Student: The target is the toxin ChpB from Betaproteobacteria: MKRGVPERGDILHLDLNPTFGHEERGRRYVLALSVEEFNRLGLCLVAPITQGATFDRLHGFAVPLSGAGLETQGIVMCAQLRVVAFKERGARFVERVPPYVIDDVLARAKTLLD

The starting design is a 67-residue minibinder: QNYTLAELQRRDIRAAFEILELIAESPEVPKEPLPPAIAENPPESDPADQLEFLRGVLAELRRRAAA

Modelled complex:
């Protein structure tokens, strides 16, 4: 994350609450999927990171972070992508994932577009 | 267009990926934040406004790639 702009593969900690709902509160970890050039728009395509069992795990849309040598624990939810205004959500850089993690997440996420 | 919230979000994701593909295919094309960060706060709270913004970015990138 350079000069407050996320880079593809960054784990961010940000407020992921819905702007019009009240079911989710607090801050979450997310994986940035969009590159810096996109993110200069003030938006970032992200996949949430969770520590619980989910629908995505059952359908092959979960990529575990275990074994990647990271401090962040959990599973990347490749089917729950969002485009978020990261600055307004108070995004803070945490760490960067190895390339194989981001490649796997992108591959799975892209199958949902076809 | 009267899309459900889920449909708007899916279309947002598709637009974002299309923009990312154009960025990857044309690295020498100038990638200015255009419209120039129409705001420091791009539209997120209304999914339809966000989709319109992303589609505008996509159209501009396609125009630059064709020039």
């Amino acid at each position: 994350m350079k000069r407050g702009v996320p880079e593809r593969g960054d784990i961010l900690h940000l407020d992921l609450n819905p702007t019009f709902g009240h079911e989710e509160r607090g801050r979450r970890y997310v994986l940035a999927l969009s590159v810096e050039e996109f993110n200069r728009l003030g938006l970032c395509l992200v996949a949430p990171i969770t520590q619980g069992a989910t629908f995505d795990r059952l359908h092959g849309f979960a990529v575990p972070l275990s074994g990647a040598g990271l401090e962040t624990q959990g599973i990347v939810m490749c089917a729950q992508l969002r485009v978020v205004a990261f600055k307004e959500r108070g995004a803070r850089f945490v760490e960067r994932v190895p390339p194989y993690v981001i490649d796997d997440v992108l591959a799975r996420a892209k199958t949902l577009l076809d | 267009q009267n899309y459900t919230l889920a449909e708007l979000q899916r279309r947002d994701i598709r637009a974002a990926f299309e923009i990312l593909e154009l960025i990857a295919e044309s690295p020498e094309v100038p990638k200015e934040p255009l419209p120039p960060a129409i705001a420091e706060n791009p539209p997120e709270s209304d999914p339809a406004d966000q989709l319109e913004f992303l589609r505008g970015v996509l159209a501009e990138l396609r125009r630059r790639a064709a020039a």

How does it sit?

Tutor: Every structure and effect on binding here is computed, not measured. I'll label target residues as such; the rest are the binder's. On the first helix, Ile13 and Phe17 cover target Leu45 and Leu81, while Ala16, Ile19, Leu20 and Ile23 surround target Phe38. From the fourth helix, Phe53 and Val57 meet target Leu41. An intervening loop adds contacts through Pro42 and Glu44.

Student: What does Leu20Met/Asp49Glu do in the first round?

Tutor: Leu20 rests on target Ser34 and Phe38; Asp49 has no steady partner. Predicted binding is essentially unchanged. Methionine also reaches target Val35, but contacts slip elsewhere, perhaps offsetting that.

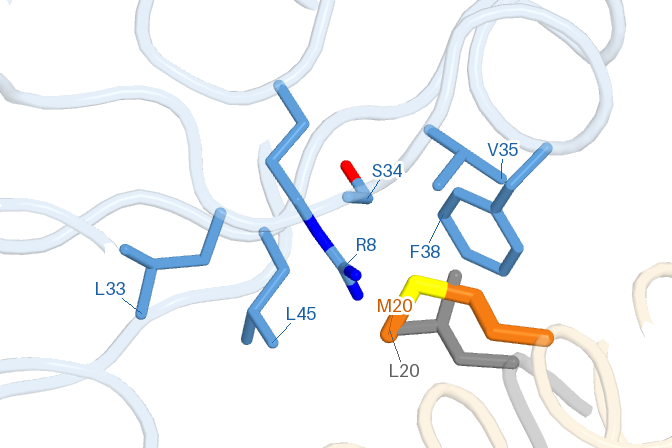
Leu20Met near target Ser34, Val35 and Phe38, with the old side chain gray, the new orange and target residues blue. These views use one predicted model apiece and draw its polar contacts as dashes; the discussion ignores those that don't recur across predictions.

Student: And Ile13Lys/Phe17Pro?

Tutor: Both original residues touch target Leu45 and Leu81, and Phe17 extends to target Leu106, Lys110 and Leu113. Predicted affinity decreases sharply, and no reliable pose emerges. Lysine brings charge to a greasy patch and proline disrupts helices, so either could be responsible.

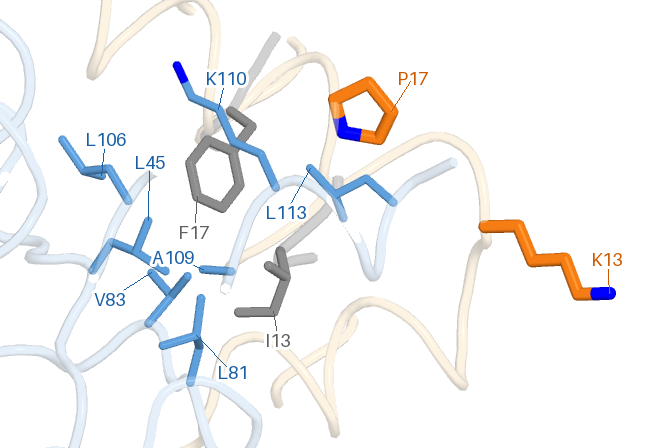
Ile13Lys/Phe17Pro laid onto the earlier pose, near target Leu45, Leu81 and Leu113.

Student: What about Arg14Asn/Pro33Ala?

Tutor: Arg14 leans on target Leu113 and hydrogen-bonds to its backbone; Pro33, in a loop, makes no lasting contact. The pair is expected to hurt badly. The binder cannot be placed confidently, possibly because asparagine is short and poor in helices, or because the loop loosens.

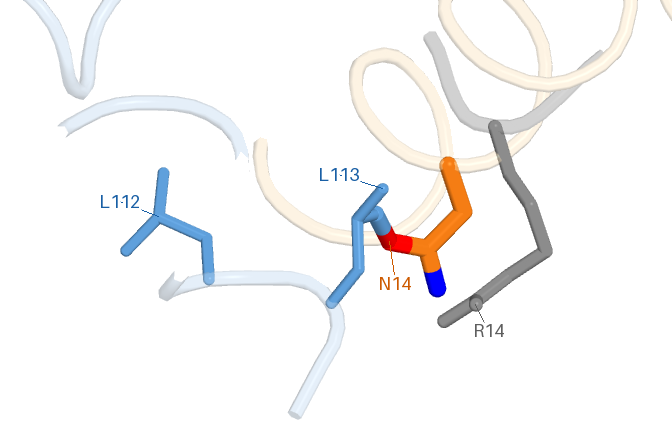
Arg14Asn beside target Leu112 and Leu113.

Student: Phe17Ile/Pro42Gln?

Tutor: Phe17 fills the leucine-rich patch, and Pro42 lies against target Gly42 and Leu43. Predicted binding is greatly reduced, with no dependable pose. Isoleucine may cover too little of the patch, though the loop change could also matter.

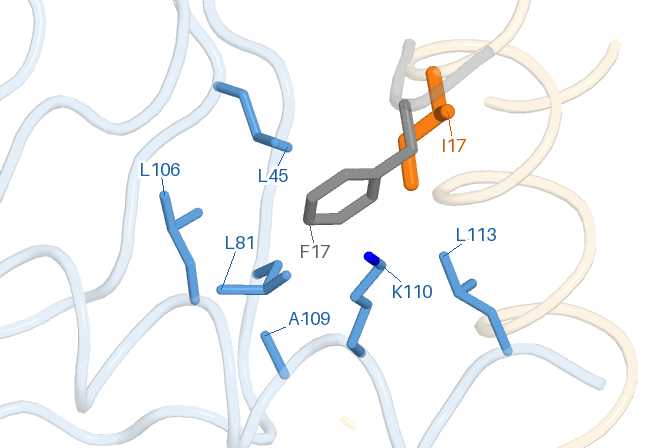
Phe17Ile among target Leu45, Leu81, Leu106 and Leu113.

Student: How does Leu20Met/Glu44Thr fare?

Tutor: Leu20 touches target Ser34 and Phe38. Glu44 contacts target Val84, hydrogen-bonds to the backbone of target Ala85 and forms a salt bridge with target Arg89. Predicted binding is improved, making this the best design so far. Met20 adds target Val35, while Thr44 only grazes target Ala85. Asp12 now meets target Val83, and Pro43 and Gln50 meet target Leu43. Since methionine brought no gain earlier, the loop may be settling better, but neither change is tested alone.

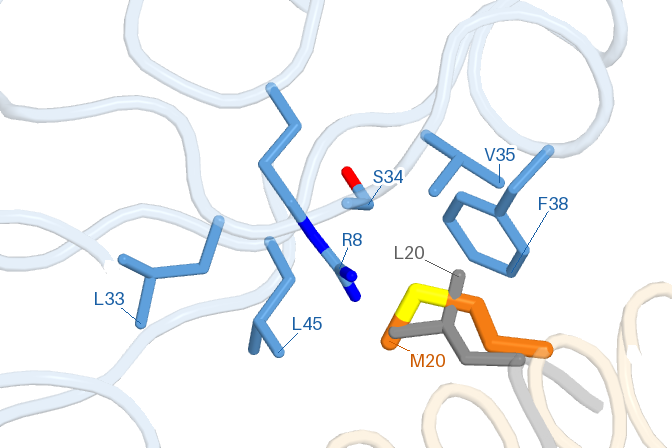
Leu20Met facing target Ser34, Val35 and Phe38.

Student: Carrying both forward, what of Met20Thr/Pro43Tyr?

Tutor: Met20 spans target Ser34, Val35 and Phe38; Pro43 touches target Leu43. This variant is predicted to bind much more weakly. Thr20 hydrogen-bonds to the backbone of target Val35 but leaves target Phe38, and Tyr43 finds no steady partner. The new polar contact probably cannot replace the lost hydrophobic packing.

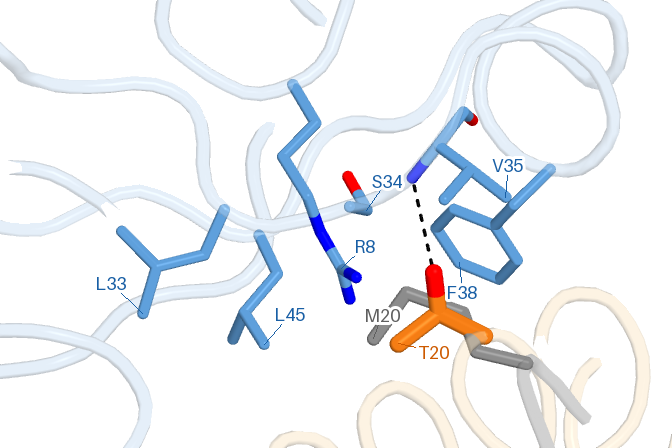
Met20Thr near target Ser34, Val35 and Phe38.

Student: Asp12Glu/Ile13Leu?

Tutor: Asp12 sits on target Val83, and Ile13 on target Leu45 and Leu81. The pair is predicted to be neutral. Glu12 keeps its contact and Leu13 trades target Leu45 for target Arg82, suggesting room for similar side chains.

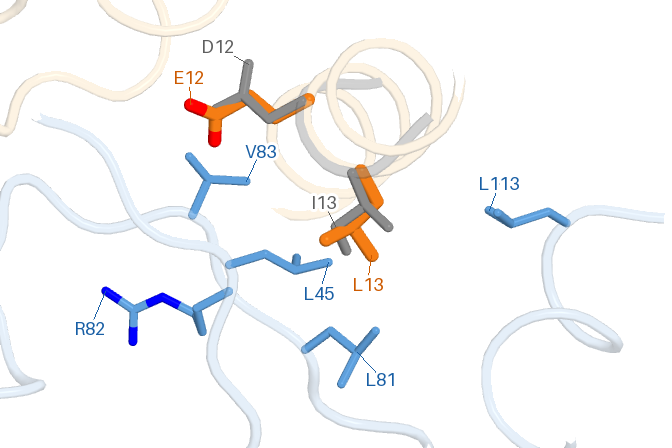
Asp12Glu/Ile13Leu beside target Leu45, Leu81, Arg82 and Val83.

Student: What happens with Asp12Asn/Ala16Gly?

Tutor: Asp12 meets target Val83, and Ala16's methyl group meets target Phe38. Predicted affinity decreases steeply. Both contacts fade, and Gln50 leaves target Leu43. Glycine removes the methyl and may weaken the helix, although asparagine could contribute.

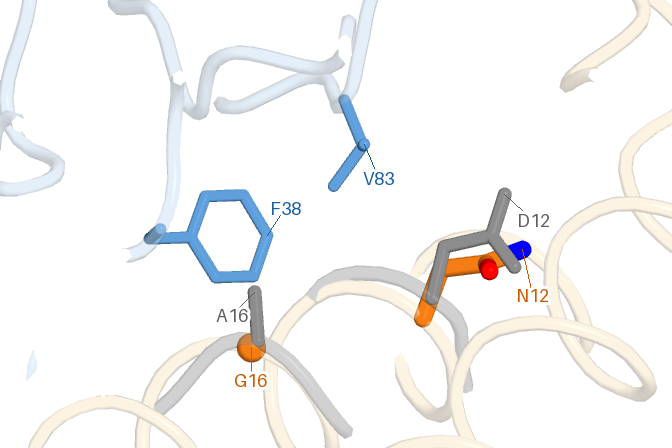
Asp12Asn/Ala16Gly with target Phe38 and Val83.

Student: And Arg14Met/Leu34Val?

Tutor: Here Arg14 only brushes target Leu113, and the loop's Leu34 brushes target Leu41. Predicted binding is reduced. Met14 stays marginal and Val34 actually packs against target Leu41, so the contacts don't explain it.

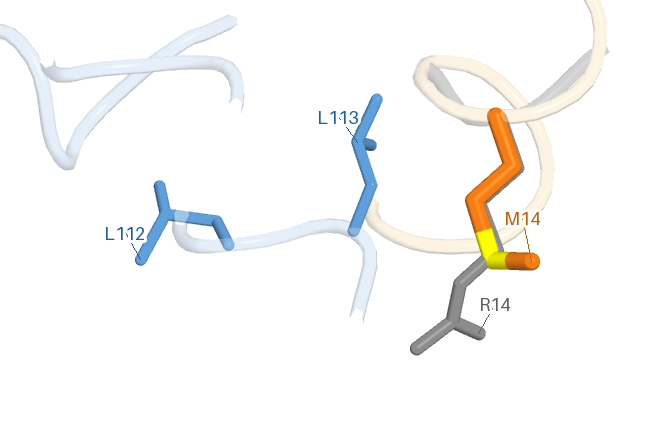
Arg14Met beside target Leu112 and Leu113.

Student: Ile13Val/Ala15Leu?

Tutor: Ile13 covers target Leu45 and Leu81; Ala15 has no regular contact. Predicted affinity stays about level. Valine keeps both partners and Leu15 gains none, so a smaller hydrophobic residue seems sufficient at 13.

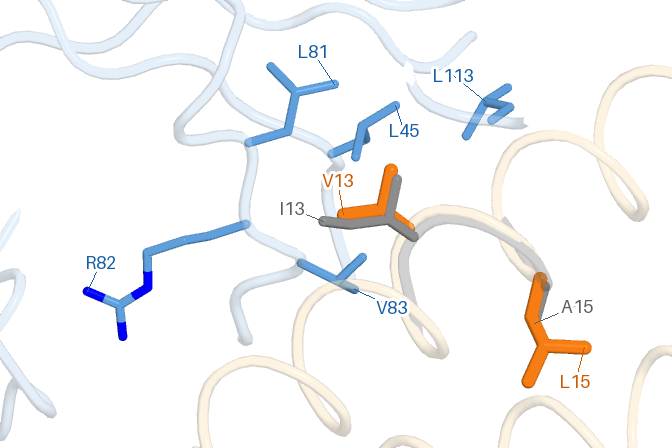
Ile13Val/Ala15Leu with target Leu45 and Leu81.

Student: How about Ala16Tyr/Pro30Arg?

Tutor: Ala16 abuts target Phe38, while Pro30, on the second helix, has no stable contact. The pair is predicted to be strongly deleterious. Tyr16 reaches target Ser34, Phe38 and Leu45, and Arg30 skims target Glu37. However, Ile13 loses target Leu45 and Ile23 loses target Glu37, so the large ring may be displacing its neighbors.

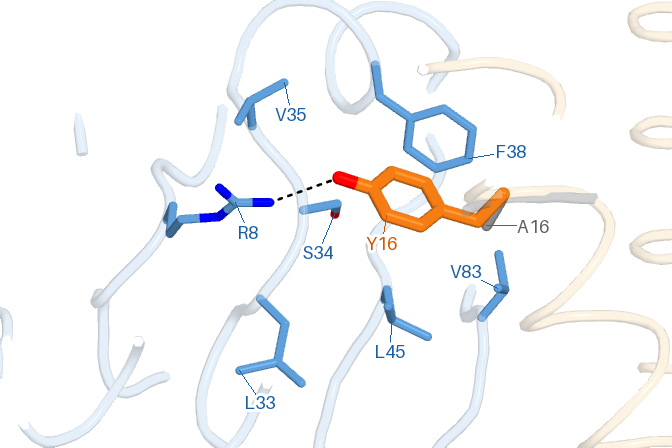
Ala16Tyr among target Ser34, Phe38 and Leu45.

Student: Met20Leu/Gln50Leu?

Tutor: Met20 lies across target Ser34, Val35 and Phe38; Gln50, on the fourth helix, touches target Leu43. Predicted binding is far weaker, with no trustworthy pose. Leucine at 20 is accommodated in the starting design, so suspicion falls on losing Gln50, whose amide there hydrogen-bonds to the backbone of target Val83.

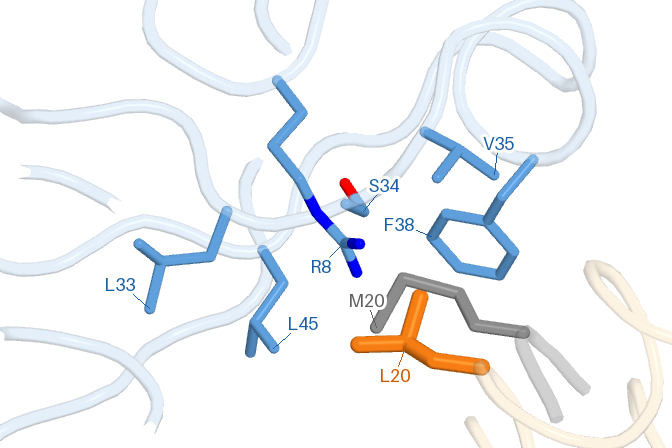
Met20Leu near target Ser34, Val35 and Phe38.

Student: What does Asp12Gln/Phe53Tyr do?

Tutor: Asp12 contacts target Val83, and Phe53 bridges target Leu41 and Leu43. Predicted binding is about unchanged. Gln12 retains target Val83, suggesting the charge is dispensable, and Tyr53 retains only target Leu41.

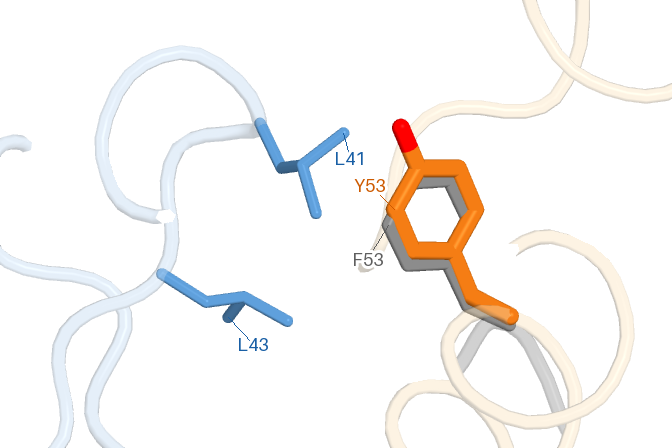
Phe53Tyr beside target Leu41 and Leu43.

Student: And Asp12Trp/Val57Asn?

Tutor: Asp12 rests on target Val83, and Val57 on target Leu41. This is expected to hurt greatly, and the binder's placement becomes uncertain. Tryptophan may be too bulky, or polar asparagine may suit the target leucine poorly.

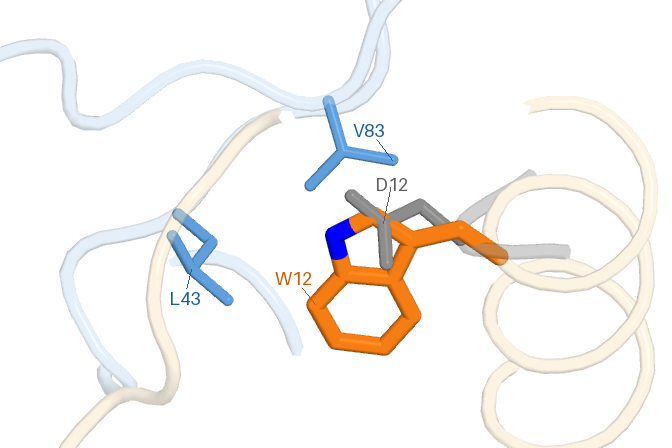
Asp12Trp near target Leu43 and Val83.

Student: Arg14Lys/Phe53Tyr?

Tutor: Arg14 grazes target Leu113; Phe53 covers target Leu41 and Leu43. The predicted effect is neutral. Lys14 keeps the faint contact, and Tyr53 this time holds only target Leu43. Preserving a long basic side chain and an aromatic ring may be enough.

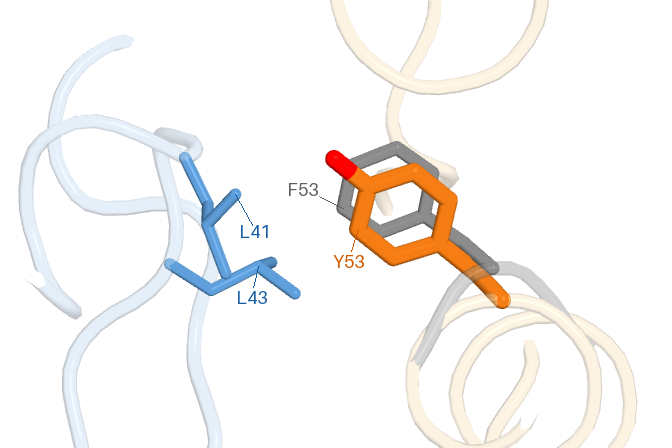
Phe53Tyr with target Leu41 and Leu43.

Student: What about Gln9Arg/Pro30Ser?

Tutor: Gln9, on the first helix, scarcely reaches target Arg82, and Pro30 has no steady partner. Predicted affinity increases, so this becomes the best design so far. Arg9 lies against target Phe20 and Arg82 and forms a salt bridge with target Glu23. Ser30 skims target Glu37, Ala6 gains target Phe20, and Gln50 regains target Val83. Arginine's contacts may outweigh repulsion from target Arg82, but the two changes aren't separated.

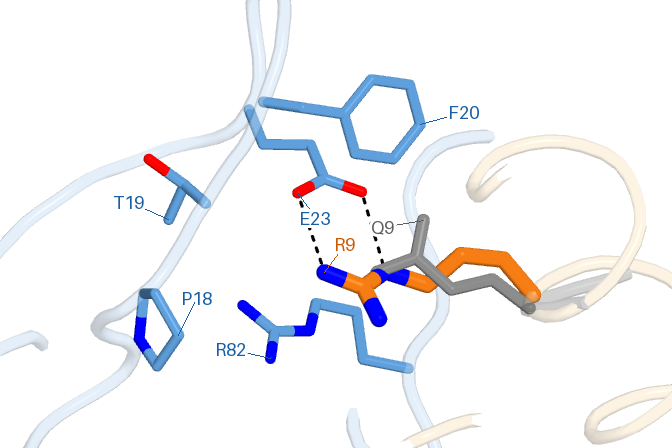
Gln9Arg among target Phe20, Glu23 and Arg82.

Student: Building on that, Ala6Ser/Ile23Thr?

Tutor: Ala6 touches target Phe20, and Ile23 touches target Glu37. The variant is predicted to bind more weakly. Thr23 keeps its partner but Ser6 does not; Phe17 also loses target Leu81, and Val57 loses target Leu41. These more polar residues may loosen the helix's fit.

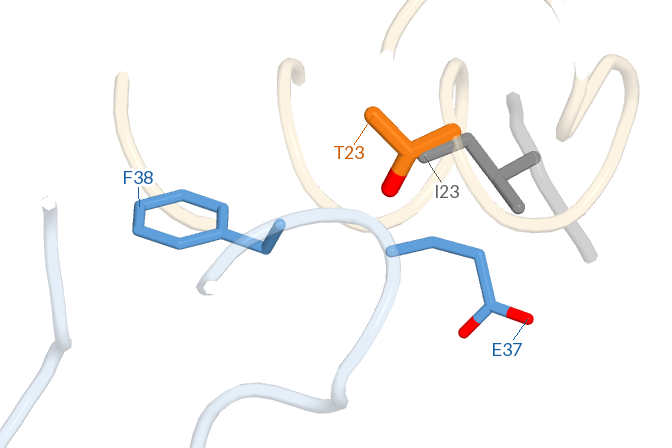
Ile23Thr beside target Glu37 and Phe38.

Student: Pro47Glu/Glu52Arg?

Tutor: Both positions are on the fourth helix, and neither old residue steadily touches the target. The pair is predicted to be beneficial and gives the best design so far. Glu47 forms a salt bridge with target Arg82, Arg52 has no steady partner, and Gln50 stops packing against target Val83. The bridge is a plausible cause, though Arg52 could act indirectly.

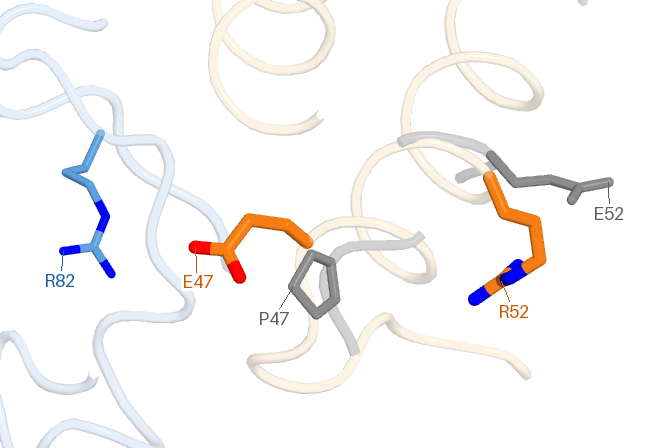
Pro47Glu/Glu52Arg with target Arg82.

Student: With those kept, what does Arg9Gln/Met20Leu do?

Tutor: Arg9 engages target Phe20, Glu23 and Arg82 and hydrogen-bonds to the backbone of target Pro18. Met20 covers target Ser34, Val35 and Phe38. Predicted binding is roughly unchanged, so neither change is adopted. Gln9 merely brushes target Arg82, Leu20 loses target Val35 and Phe17 loses target Leu106, while Ile23 gains target Phe38. Despite their contacts, Arg9 and Met20 appear replaceable in this setting.

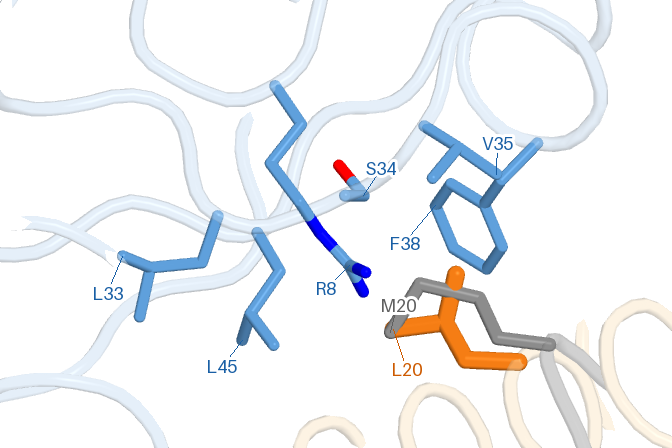
Met20Leu facing target Ser34, Val35 and Phe38.

Student: Which design is best overall?

Tutor: The one from round eighteen, carrying Gln9Arg/Leu20Met/Pro30Ser/Glu44Thr/Pro47Glu/Glu52Arg. It has a confidently modelled interface and is predicted to bind far more tightly than the starting design.

Its sequence is: QNYTLAELRRRDIRAAFEIMELIAESPEVSKEPLPPAIAENPPTSDEADQLRFLRGVLAELRRRAAA

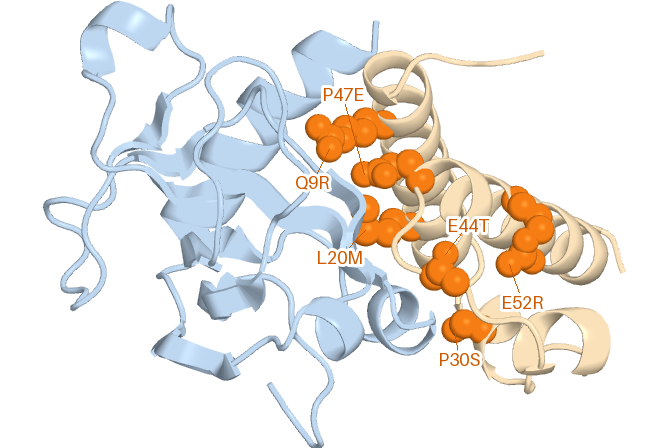
The final complex, with the target pale blue, the binder pale orange and side chains that differ from the start as orange spheres.

Student: So what does this target want from a binder?

Tutor: The predictions favor a hydrophobic face on the first helix: phenylalanine at 17 for the target's leucine patch, an aliphatic residue at 13, and, around target Phe38, a small alanine at 16, Ile19, and methionine or leucine at 20. On the fourth helix, they favor keeping Gln50, an aromatic at 53, Leu54 and Val57 over target Leu41 and Leu43.

At the rim, the favored design pairs Glu47 with target Arg82 and, less critically, Arg9 with target Glu23. Its loop carries Thr44, sets Pro43 on target Leu43 and hydrogen-bonds Ser45 to target Glu88. A long basic residue seems to suit 14.

Because changes come in pairs, individual lessons are inferences, but the predictions argue against proline or glycine within the contact helix, bulk at 16, and polar or charged residues replacing hydrophobic ones at the interface.